# Fitting an antibody to a gliding motility-associated domain

How does an antibody grip a surface where greasy and charged groups lie side by side? That is the problem posed by this site on a gliding motility-associated C-terminal domain-containing protein from Bacteroidota. Its strands mix isoleucines and tyrosines with acids and bases, next to a loop of arginine, serine and glycine. All structures and binding changes here are computed, not measured.

Target sequence: MPNAFSPNGDGLNDIFRIPPDVAVILQEFAVYDRSGTKIFSTNNPEIGWDGTYKGSPKPLGTYIYILRGIVENKPVQLKETFYLVR

Starting antibody Fv: VH: QVQLQQSGDDLVKPGASVKLSCKASGYTFTLNFMDWIKQRPGQGLEWIGRIFPEDGGAYYNEIFKGKATLTVDISSSTAYIQLSSLSSEDSAVYFCARNSDTYFYLAYWGQGTSVTVSS VL: DIQMTQSPASLSASVGETVTITCRTSGDIDNDLAWYQQKQGKSPQLLVYNADNLADGVPSRFSGSGSVTQYTLKISSLQPEDFGNYYCQHVFQVPATFGGGTKVEIK

Modelled complex:
């Protein structure tokens, strides 16, 4: 997973997502803000977070993702920080 | 082993302030929230608030704004709650609790600190 | 804020009975619901997370179910150690509020 993305509409790094060249059977990919609010969740590995919550852009800074699933035939459970920049 | 060791019980006068501590060990302190929960005698659990130690950002249940202040000391891996303008309604057990490894459910709890506000 | 309404407030049951506790939420919480057990004088312990997953070490006689705004904790074949207080909590957003609690007593 990348450790930053820039959802500024320039077509570059606008979506925080599982890289498309990674084979994954996804159970959950979720993003939380620093308050602990779940602001994005999907079980579709082709869907990512666009930096918004309920239609509003989220502030710059640190966010947390969780990733559960099977990557290259191995179970994966990750909780990591990443940055939203613009 | 995740451990949360809370400070000893306090007996305090009305109008005073008290600062309770929760010393964490056995995990990465800065990557996990610390929640505080109040329980009055014979009553249920009330969520007070949550602090993210990495940046010290604290988020409060509205009913505890002005009453509770959450802080951390990263160098000692310790979280604090300060309670101000104490009254009898503040007499309670106060718990610190940390989220689970993968999710944000409260999997690890301190032993609780009893605060008694005397007349 | 999401409000949590837990029922019943108390119940009495005999060892071997099955009991059900309900938690209703004022809004959809995306199954981000936990159940906790608290025995007299002790800290709460996590029983169920994500509405229907048992925490490590929790006996299979406990089960969680529900979705959207209504969630249920079921305790099958009550044992003496199961008497105590039970609380639901959502962790969907801040404030992460608790239900009012259910006291389970020996009949």
């Amino acid at each position: 997973m990348p450790n930053a993305f820039s959802p500024n509409g320039d077509g570059l790094n606008d979506i925080f997502r599982i890289p498309p060249d990674v084979a994954v059977i996804l159970q959950e990919f979720a993003v939380y803000d620093r308050s602990g609010t779940k602001i994005f969740s999907t079980n579709n590995p082709e869907i990512g977070w666009d930096g918004t919550y309920k239609g509003s852009p989220k502030p710059l800074g640190t966010y947390i993702y969780i990733l559960r699933g099977i990557v290259e035939n191995k179970p994966v459970q990750l909780k990591e920080t990443f940055y939203l920049v613009r | 082993q995740v451990q949360l060791q809370q400070s000893g019980d306090d007996l305090v006068k009305p109008g005073a302030s008290v600062k309770l501590s929760c010393k964490a060990s056995g995990y990465t302190f800065t990557l996990n929230f610390m929640d505080w929960i109040k329980q009055r005698p014979g009553q249920g659990l009330e969520w007070i608030g949550r602090i993210f130690p990495e940046d010290g950002g604290a988020y409060y249940n509205e009913i505890f704004k002005g009453k509770a202040t959450l802080t951390v000391d990263i160098s000692s891996s310790t979280a604090y709650i300060q309670l101000s303008s104490l009254s009898s309604e503040d007499s309670a057990v106060y718990f610190c609790a940390r989220n689970s490894d993968t999710y944000f459910y409260l999997a690890y709890w301190g032993q609780g600190t009893s605060v008694t506000v005397s007349s | 804020d999401i409000q949590m309404t837990q029922s019943p407030a108390s119940l009495s049951a005999s060892v071997g009975e099955t009991v059900t506790i309900t938690c209703r939420t004022s809004g959809d919480i995306d199954n981000d619901l936990a159940w906790y057990q608290q025995k007299q004088g002790k800290s709460p312990q996590l029983l169920v997370y994500n509405a229907d997953n048992l925490a490590d070490g929790v006996p299979s006689r406990f089960s969680g179910s529900g979705s959207v705004t209504q969630y249920t904790l079921k305790i099958s074949s009550l044992q003496p150690e199961d008497f105590g207080n039970y609380y639901c909590q959502h962790v969907f957003q801040v404030p992460a509020t608790f239900g009012g609690g259910t006291k389970v007593e020996i009949k």

Numbering runs sequentially along each chain, and antibody residues are marked heavy or light. Each variant makes one replacement in the template, the best design so far.

## Light D32->E

Would you expect light D32->E to loosen the antibody's hold on the target? No, the predicted hold is about the same. This CDR-L1 aspartate forms a salt bridge with target K38. The longer glutamate keeps the bridge, packs against that lysine and hydrogen-bonds to target Y32, yet the extra contacts bring no clear gain. The template stays.

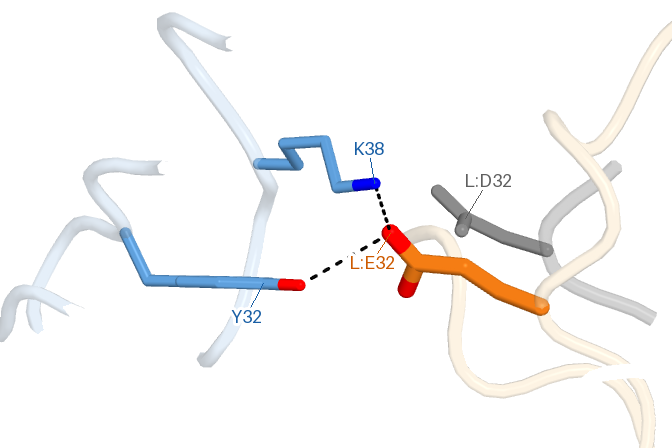
Light D32->E beside target Y32 and K38, with the old side chain gray, the new one orange and target residues blue. The close-ups each come from a single predicted structure, whose polar contacts are dashed; the text goes by what most predictions agree on, which may be fewer bonds.

## Heavy F104->L

Suppose heavy F104->L were present. Would the antibody become a poorer binder? No, it is predicted to be about as good. In CDR-H3, the phenylalanine rests against target Y32, I64 and K79, whereas leucine meets target Y32 and G36. Heavy L31 gains packing on target E80, while heavy S100 and Y103 lose contacts. The ring seems dispensable, but leucine is not adopted.

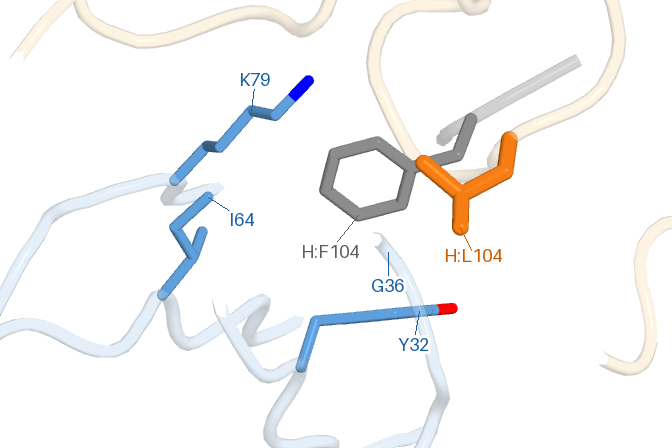
Heavy F104->L with target Y32, G36, I64 and K79.

## Heavy F104->M

Does heavy F104->M make a better binder? Yes, by prediction it does, and it enters the template. Methionine also trades target I64 and K79 for G36 while keeping target Y32. Elsewhere, heavy Y103 leaves target I66, and light D30 and F92 lose their bonds to target K38. A flexible, unbranched chain may fit more comfortably here, though the contacts do not explain its edge over leucine.

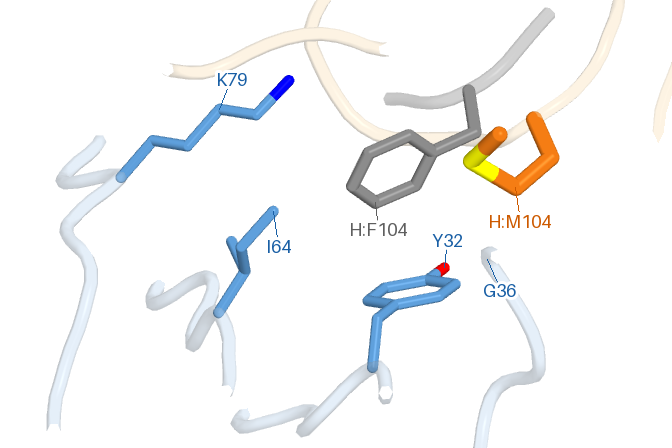
Heavy F104->M with target Y32, G36, I64 and K79.

## Light N53->K

Would you expect light N53->K to loosen the hold? No, it tightens it in the model, and the lysine is carried forward. Neither residue at this CDR-L2 position touches the target steadily. The added positive charge could act indirectly, but no contact accounts for the gain.

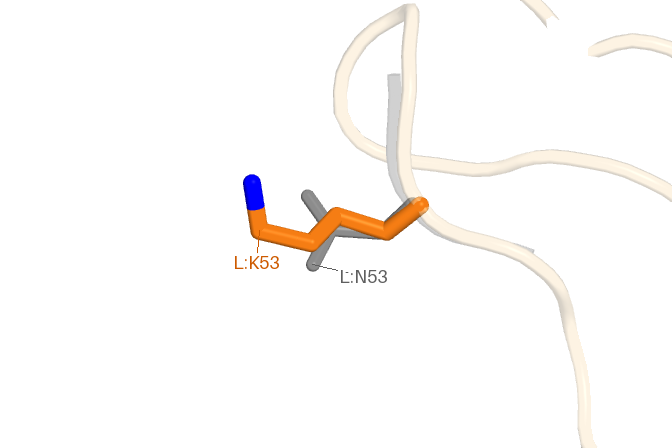
Light N53->K, with no target residue near enough to be drawn.

## Heavy N32->E

Suppose the antibody carried heavy N32->E. Would it bind less well? Yes, it is predicted to, so asparagine stays. Its hydrogen bond from CDR-H1 to target K79 becomes a salt bridge, which sounds attractive, and light D32 regains its bridge to target K38. However, heavy L31 loses target E80, heavy F52 loses target T62, and heavy Y59 loses a hydrogen bond to target R34. Accommodating the longer, charged side chain may cost more than it returns.

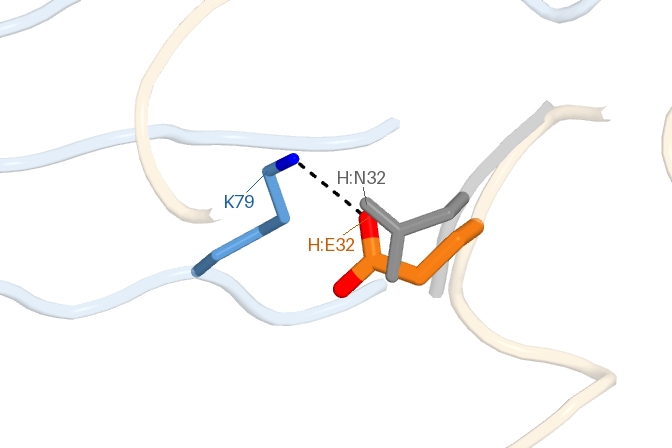
Heavy N32->E beside target K79.

## Light D32->E with heavy M104 and light K53

Does light D32->E improve this newer template? No, computed binding is hardly different. The aspartate now has no steady partner, and glutamate only grazes target K38, probably too lightly to matter. Aspartate remains.

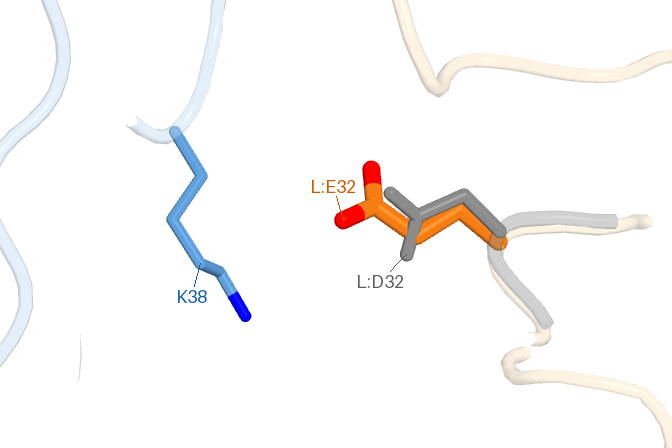
Light D32->E beside target K38.

## Heavy F33->H

Would you expect heavy F33->H to weaken the grip? Yes, the predicted grip is far weaker, and the replacement is dropped. This CDR-H1 phenylalanine covers target R34, S35, G36 and I64. Histidine retains only target R34, adding a hydrogen bond to its backbone, while heavy F52 again loses target T62 and heavy Y59 its hydrogen bond. A smaller, polar ring appears unable to replace that broad nonpolar cover.

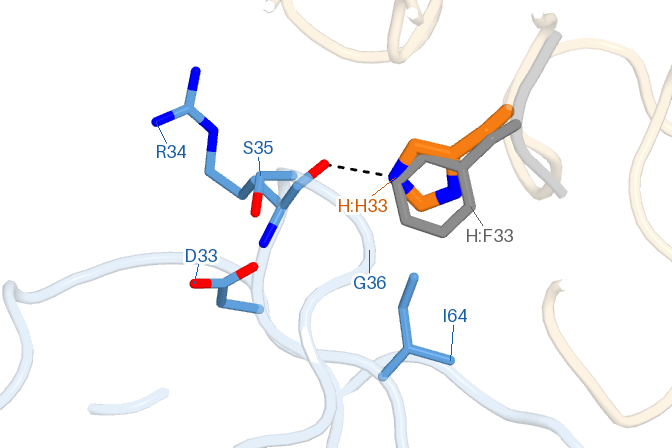
Heavy F33->H with target D33, R34, S35, G36 and I64.

## Heavy F52->D

Suppose heavy F52->D were present. Would this be a poorer binder? Yes, a far poorer one by prediction, so phenylalanine stays. Its ring in CDR-H2 lies against target R34, T62 and I64. Aspartate might seem a natural partner for the arginine, but the variant yields no reliable binding pose. A plausible reason is that it removes packing and puts a charge beside an isoleucine.

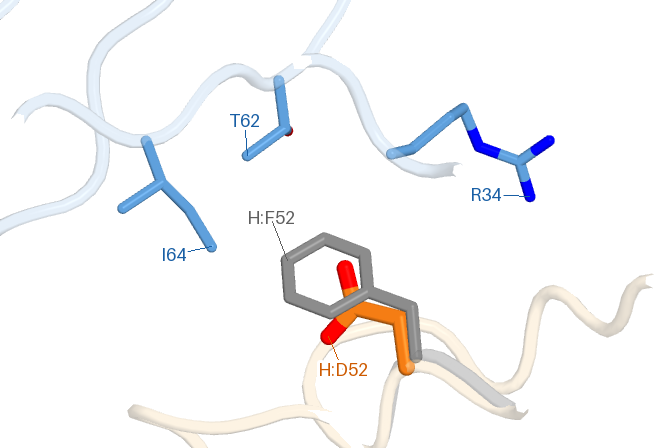
Heavy F52->D, laid onto the earlier design's pose, with target R34, T62 and I64.

## Heavy N99->Q

Does heavy N99->Q make a better binder? No, the model gives a worse one, which is set aside. The CDR-H3 asparagine just brushes target K79, and glutamine reaches far enough to hydrogen-bond to it. Yet heavy L31, F52 and Y59 lose the same contacts as with heavy N32->E. The new bond may come at the expense of the surrounding fit.

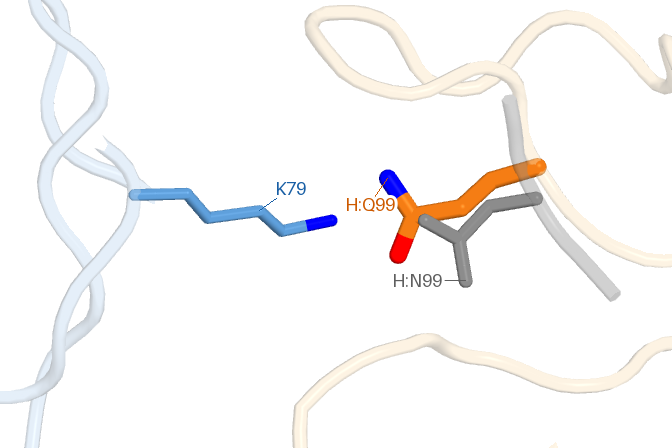
Heavy N99->Q beside target K79.

## Heavy N32->Y

Would you expect heavy N32->Y to loosen the hold? Yes, it loosens greatly in the prediction, and the template is unchanged. Asparagine hydrogen-bonds to target K79, but with tyrosine the antibody cannot be placed with confidence. Since glutamate also fares worse, this position may have little room for anything larger than asparagine.

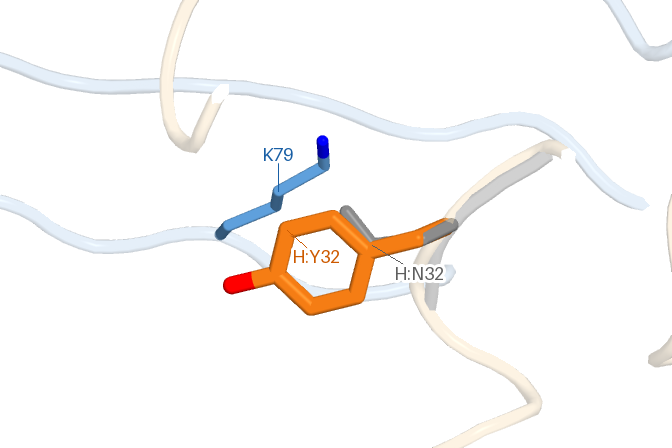
Heavy N32->Y beside target K79.

## Heavy Y59->Q

Suppose heavy Y59->Q were introduced. Would binding suffer? Yes, predicted binding is poorer, so tyrosine is kept. From CDR-H2 it packs against target R34 and S35 and hydrogen-bonds to the arginine. Glutamine holds only the serine, and heavy F52 slips off target T62. An aromatic face probably suits the long, flat-tipped arginine better than an amide does.

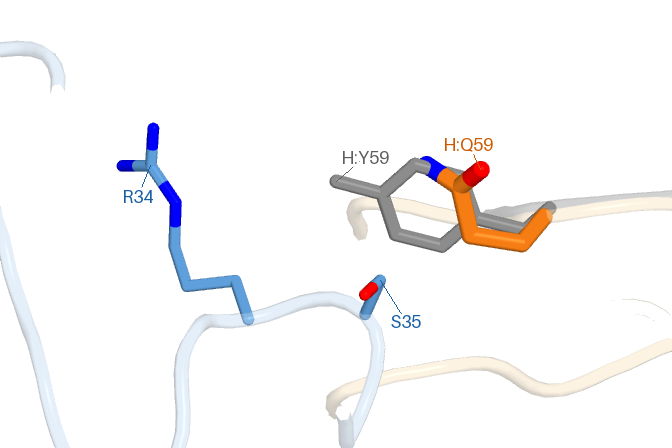
Heavy Y59->Q with target R34 and S35.

## Heavy G57->Y

Does heavy G57->Y make a better binder? Yes, it is predicted to, and it joins the template. Glycine in CDR-H2 has no side chain and scarcely reaches target R34, whereas tyrosine lies against both target R34 and S35. Heavy Y59 gives up its contacts with the arginine, and heavy F33 its contact with the serine. The new ring seems to take over that work, perhaps from a better angle.

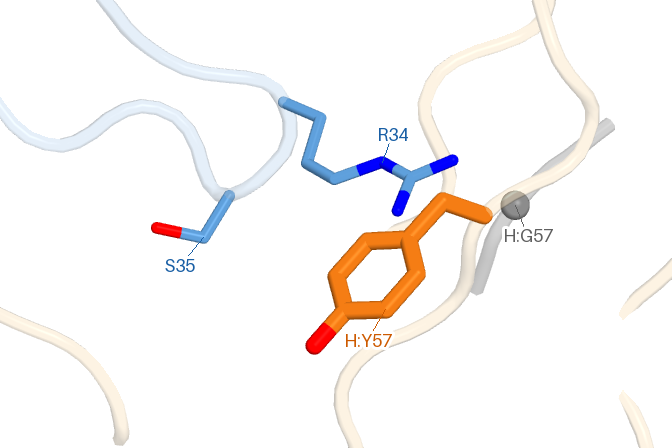
Heavy G57->Y with target R34 and S35.

## Light D32->E with heavy Y57

Would you expect light D32->E to loosen the hold now? No, the modelled hold is essentially unchanged, and aspartate stays. Once again it has no lasting contact, and glutamate merely skims target K38. The length of this acid appears to matter little.

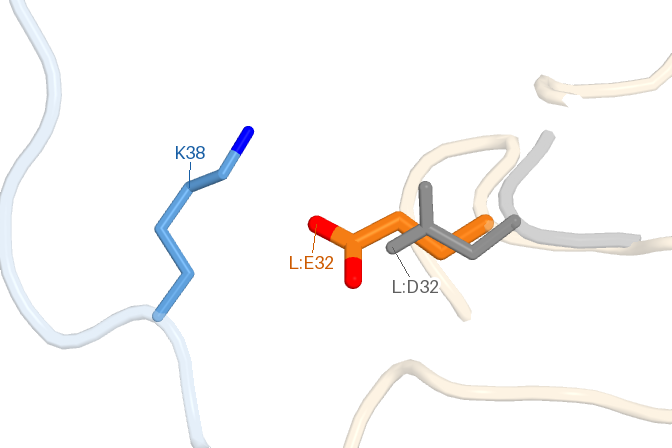
Light D32->E near target K38.

## Heavy M104->E

Suppose heavy M104->E were present. Would the antibody become a poorer binder? Yes, it is expected to, so methionine is retained. Glutamate loses the packing against target Y32 and G36 and finds no steady partner. Heavy Y57 also leaves target S35, and heavy R98 comes near the like-charged target K79. With phenylalanine, leucine and methionine all workable, this spot seems to call for a nonpolar side chain.

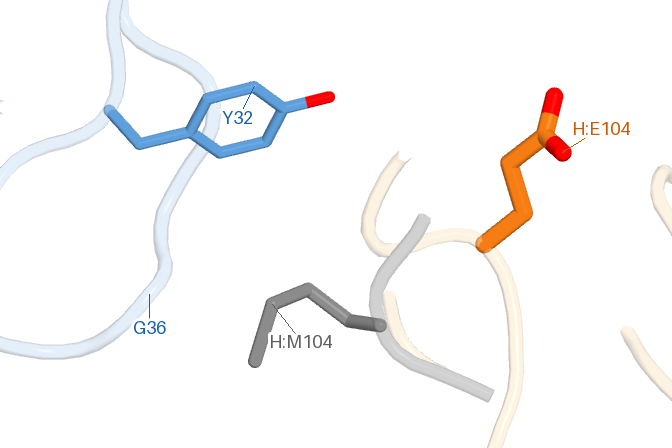
Heavy M104->E with target Y32 and G36.

## Heavy Y103->G

Does heavy Y103->G make a better binder? No, it is predicted to be about the same, and is not adopted. In this template the CDR-H3 tyrosine only brushes target E28, Y32 and R68, and glycine is similarly marginal against target Y32 and I66. Heavy L31 swaps its backbone hydrogen bond to target K79 for packing. Losing a whole ring costs so little presumably because it was hardly engaged.

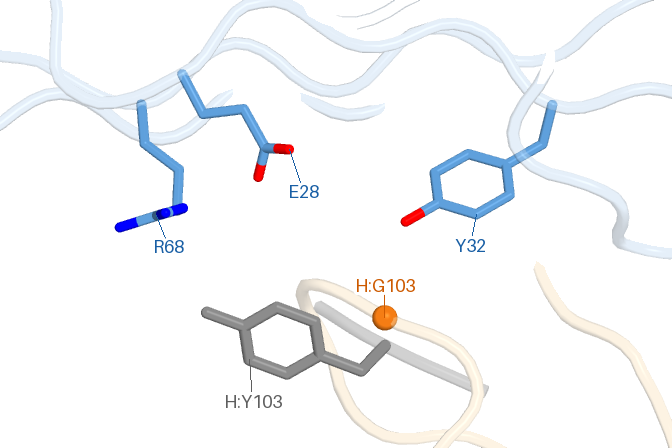
Heavy Y103->G with target E28, Y32 and R68.

## What does this target want?

The best design carries heavy G57->Y + heavy F104->M + light N53->K. Its predicted binding is far better than the starting antibody's, and the modelled interface is moderately confident.

Final antibody Fv: VH: QVQLQQSGDDLVKPGASVKLSCKASGYTFTLNFMDWIKQRPGQGLEWIGRIFPEDGYAYYNEIFKGKATLTVDISSSTAYIQLSSLSSEDSAVYFCARNSDTYMYLAYWGQGTSVTVSS VL: DIQMTQSPASLSASVGETVTITCRTSGDIDNDLAWYQQKQGKSPQLLVYNADKLADGVPSRFSGSGSVTQYTLKISSLQPEDFGNYYCQHVFQVPATFGGGTKVEIK

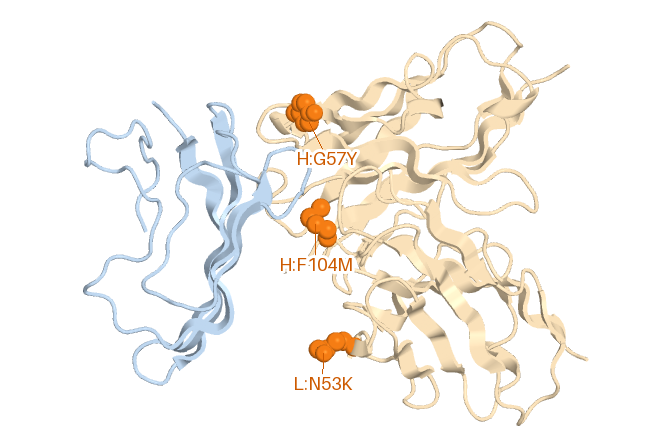
The final complex, with the target pale blue, the antibody pale orange and side chains that differ from the start as orange spheres.

The predictions favor aromatic cover over the target's R34, S35 and G36 loop and nearby T62 and I64, supplied by heavy F33, F52 and Y57. Around these rings, heavy D55 forms a salt bridge with target R34 and heavy R50 hydrogen-bonds to the backbone of target S35, though neither was varied. Target Y32 and G36 suit a nonpolar partner at heavy 104, with methionine the best tried.

Near target K79, the predictions favor the compact asparagines at heavy 32 and 99, alongside backbone hydrogen bonds from heavy L31 and D101. Lysine is preferred at light 53 for reasons that remain unclear, while light 32 and heavy 103 tolerate the replacements tried.

They argue against polar or charged substitutes for heavy F33, F52 and M104, and against lengthening side chains to reach target K79. In these models, a new hydrogen bond or salt bridge does not pay when packing is lost with it.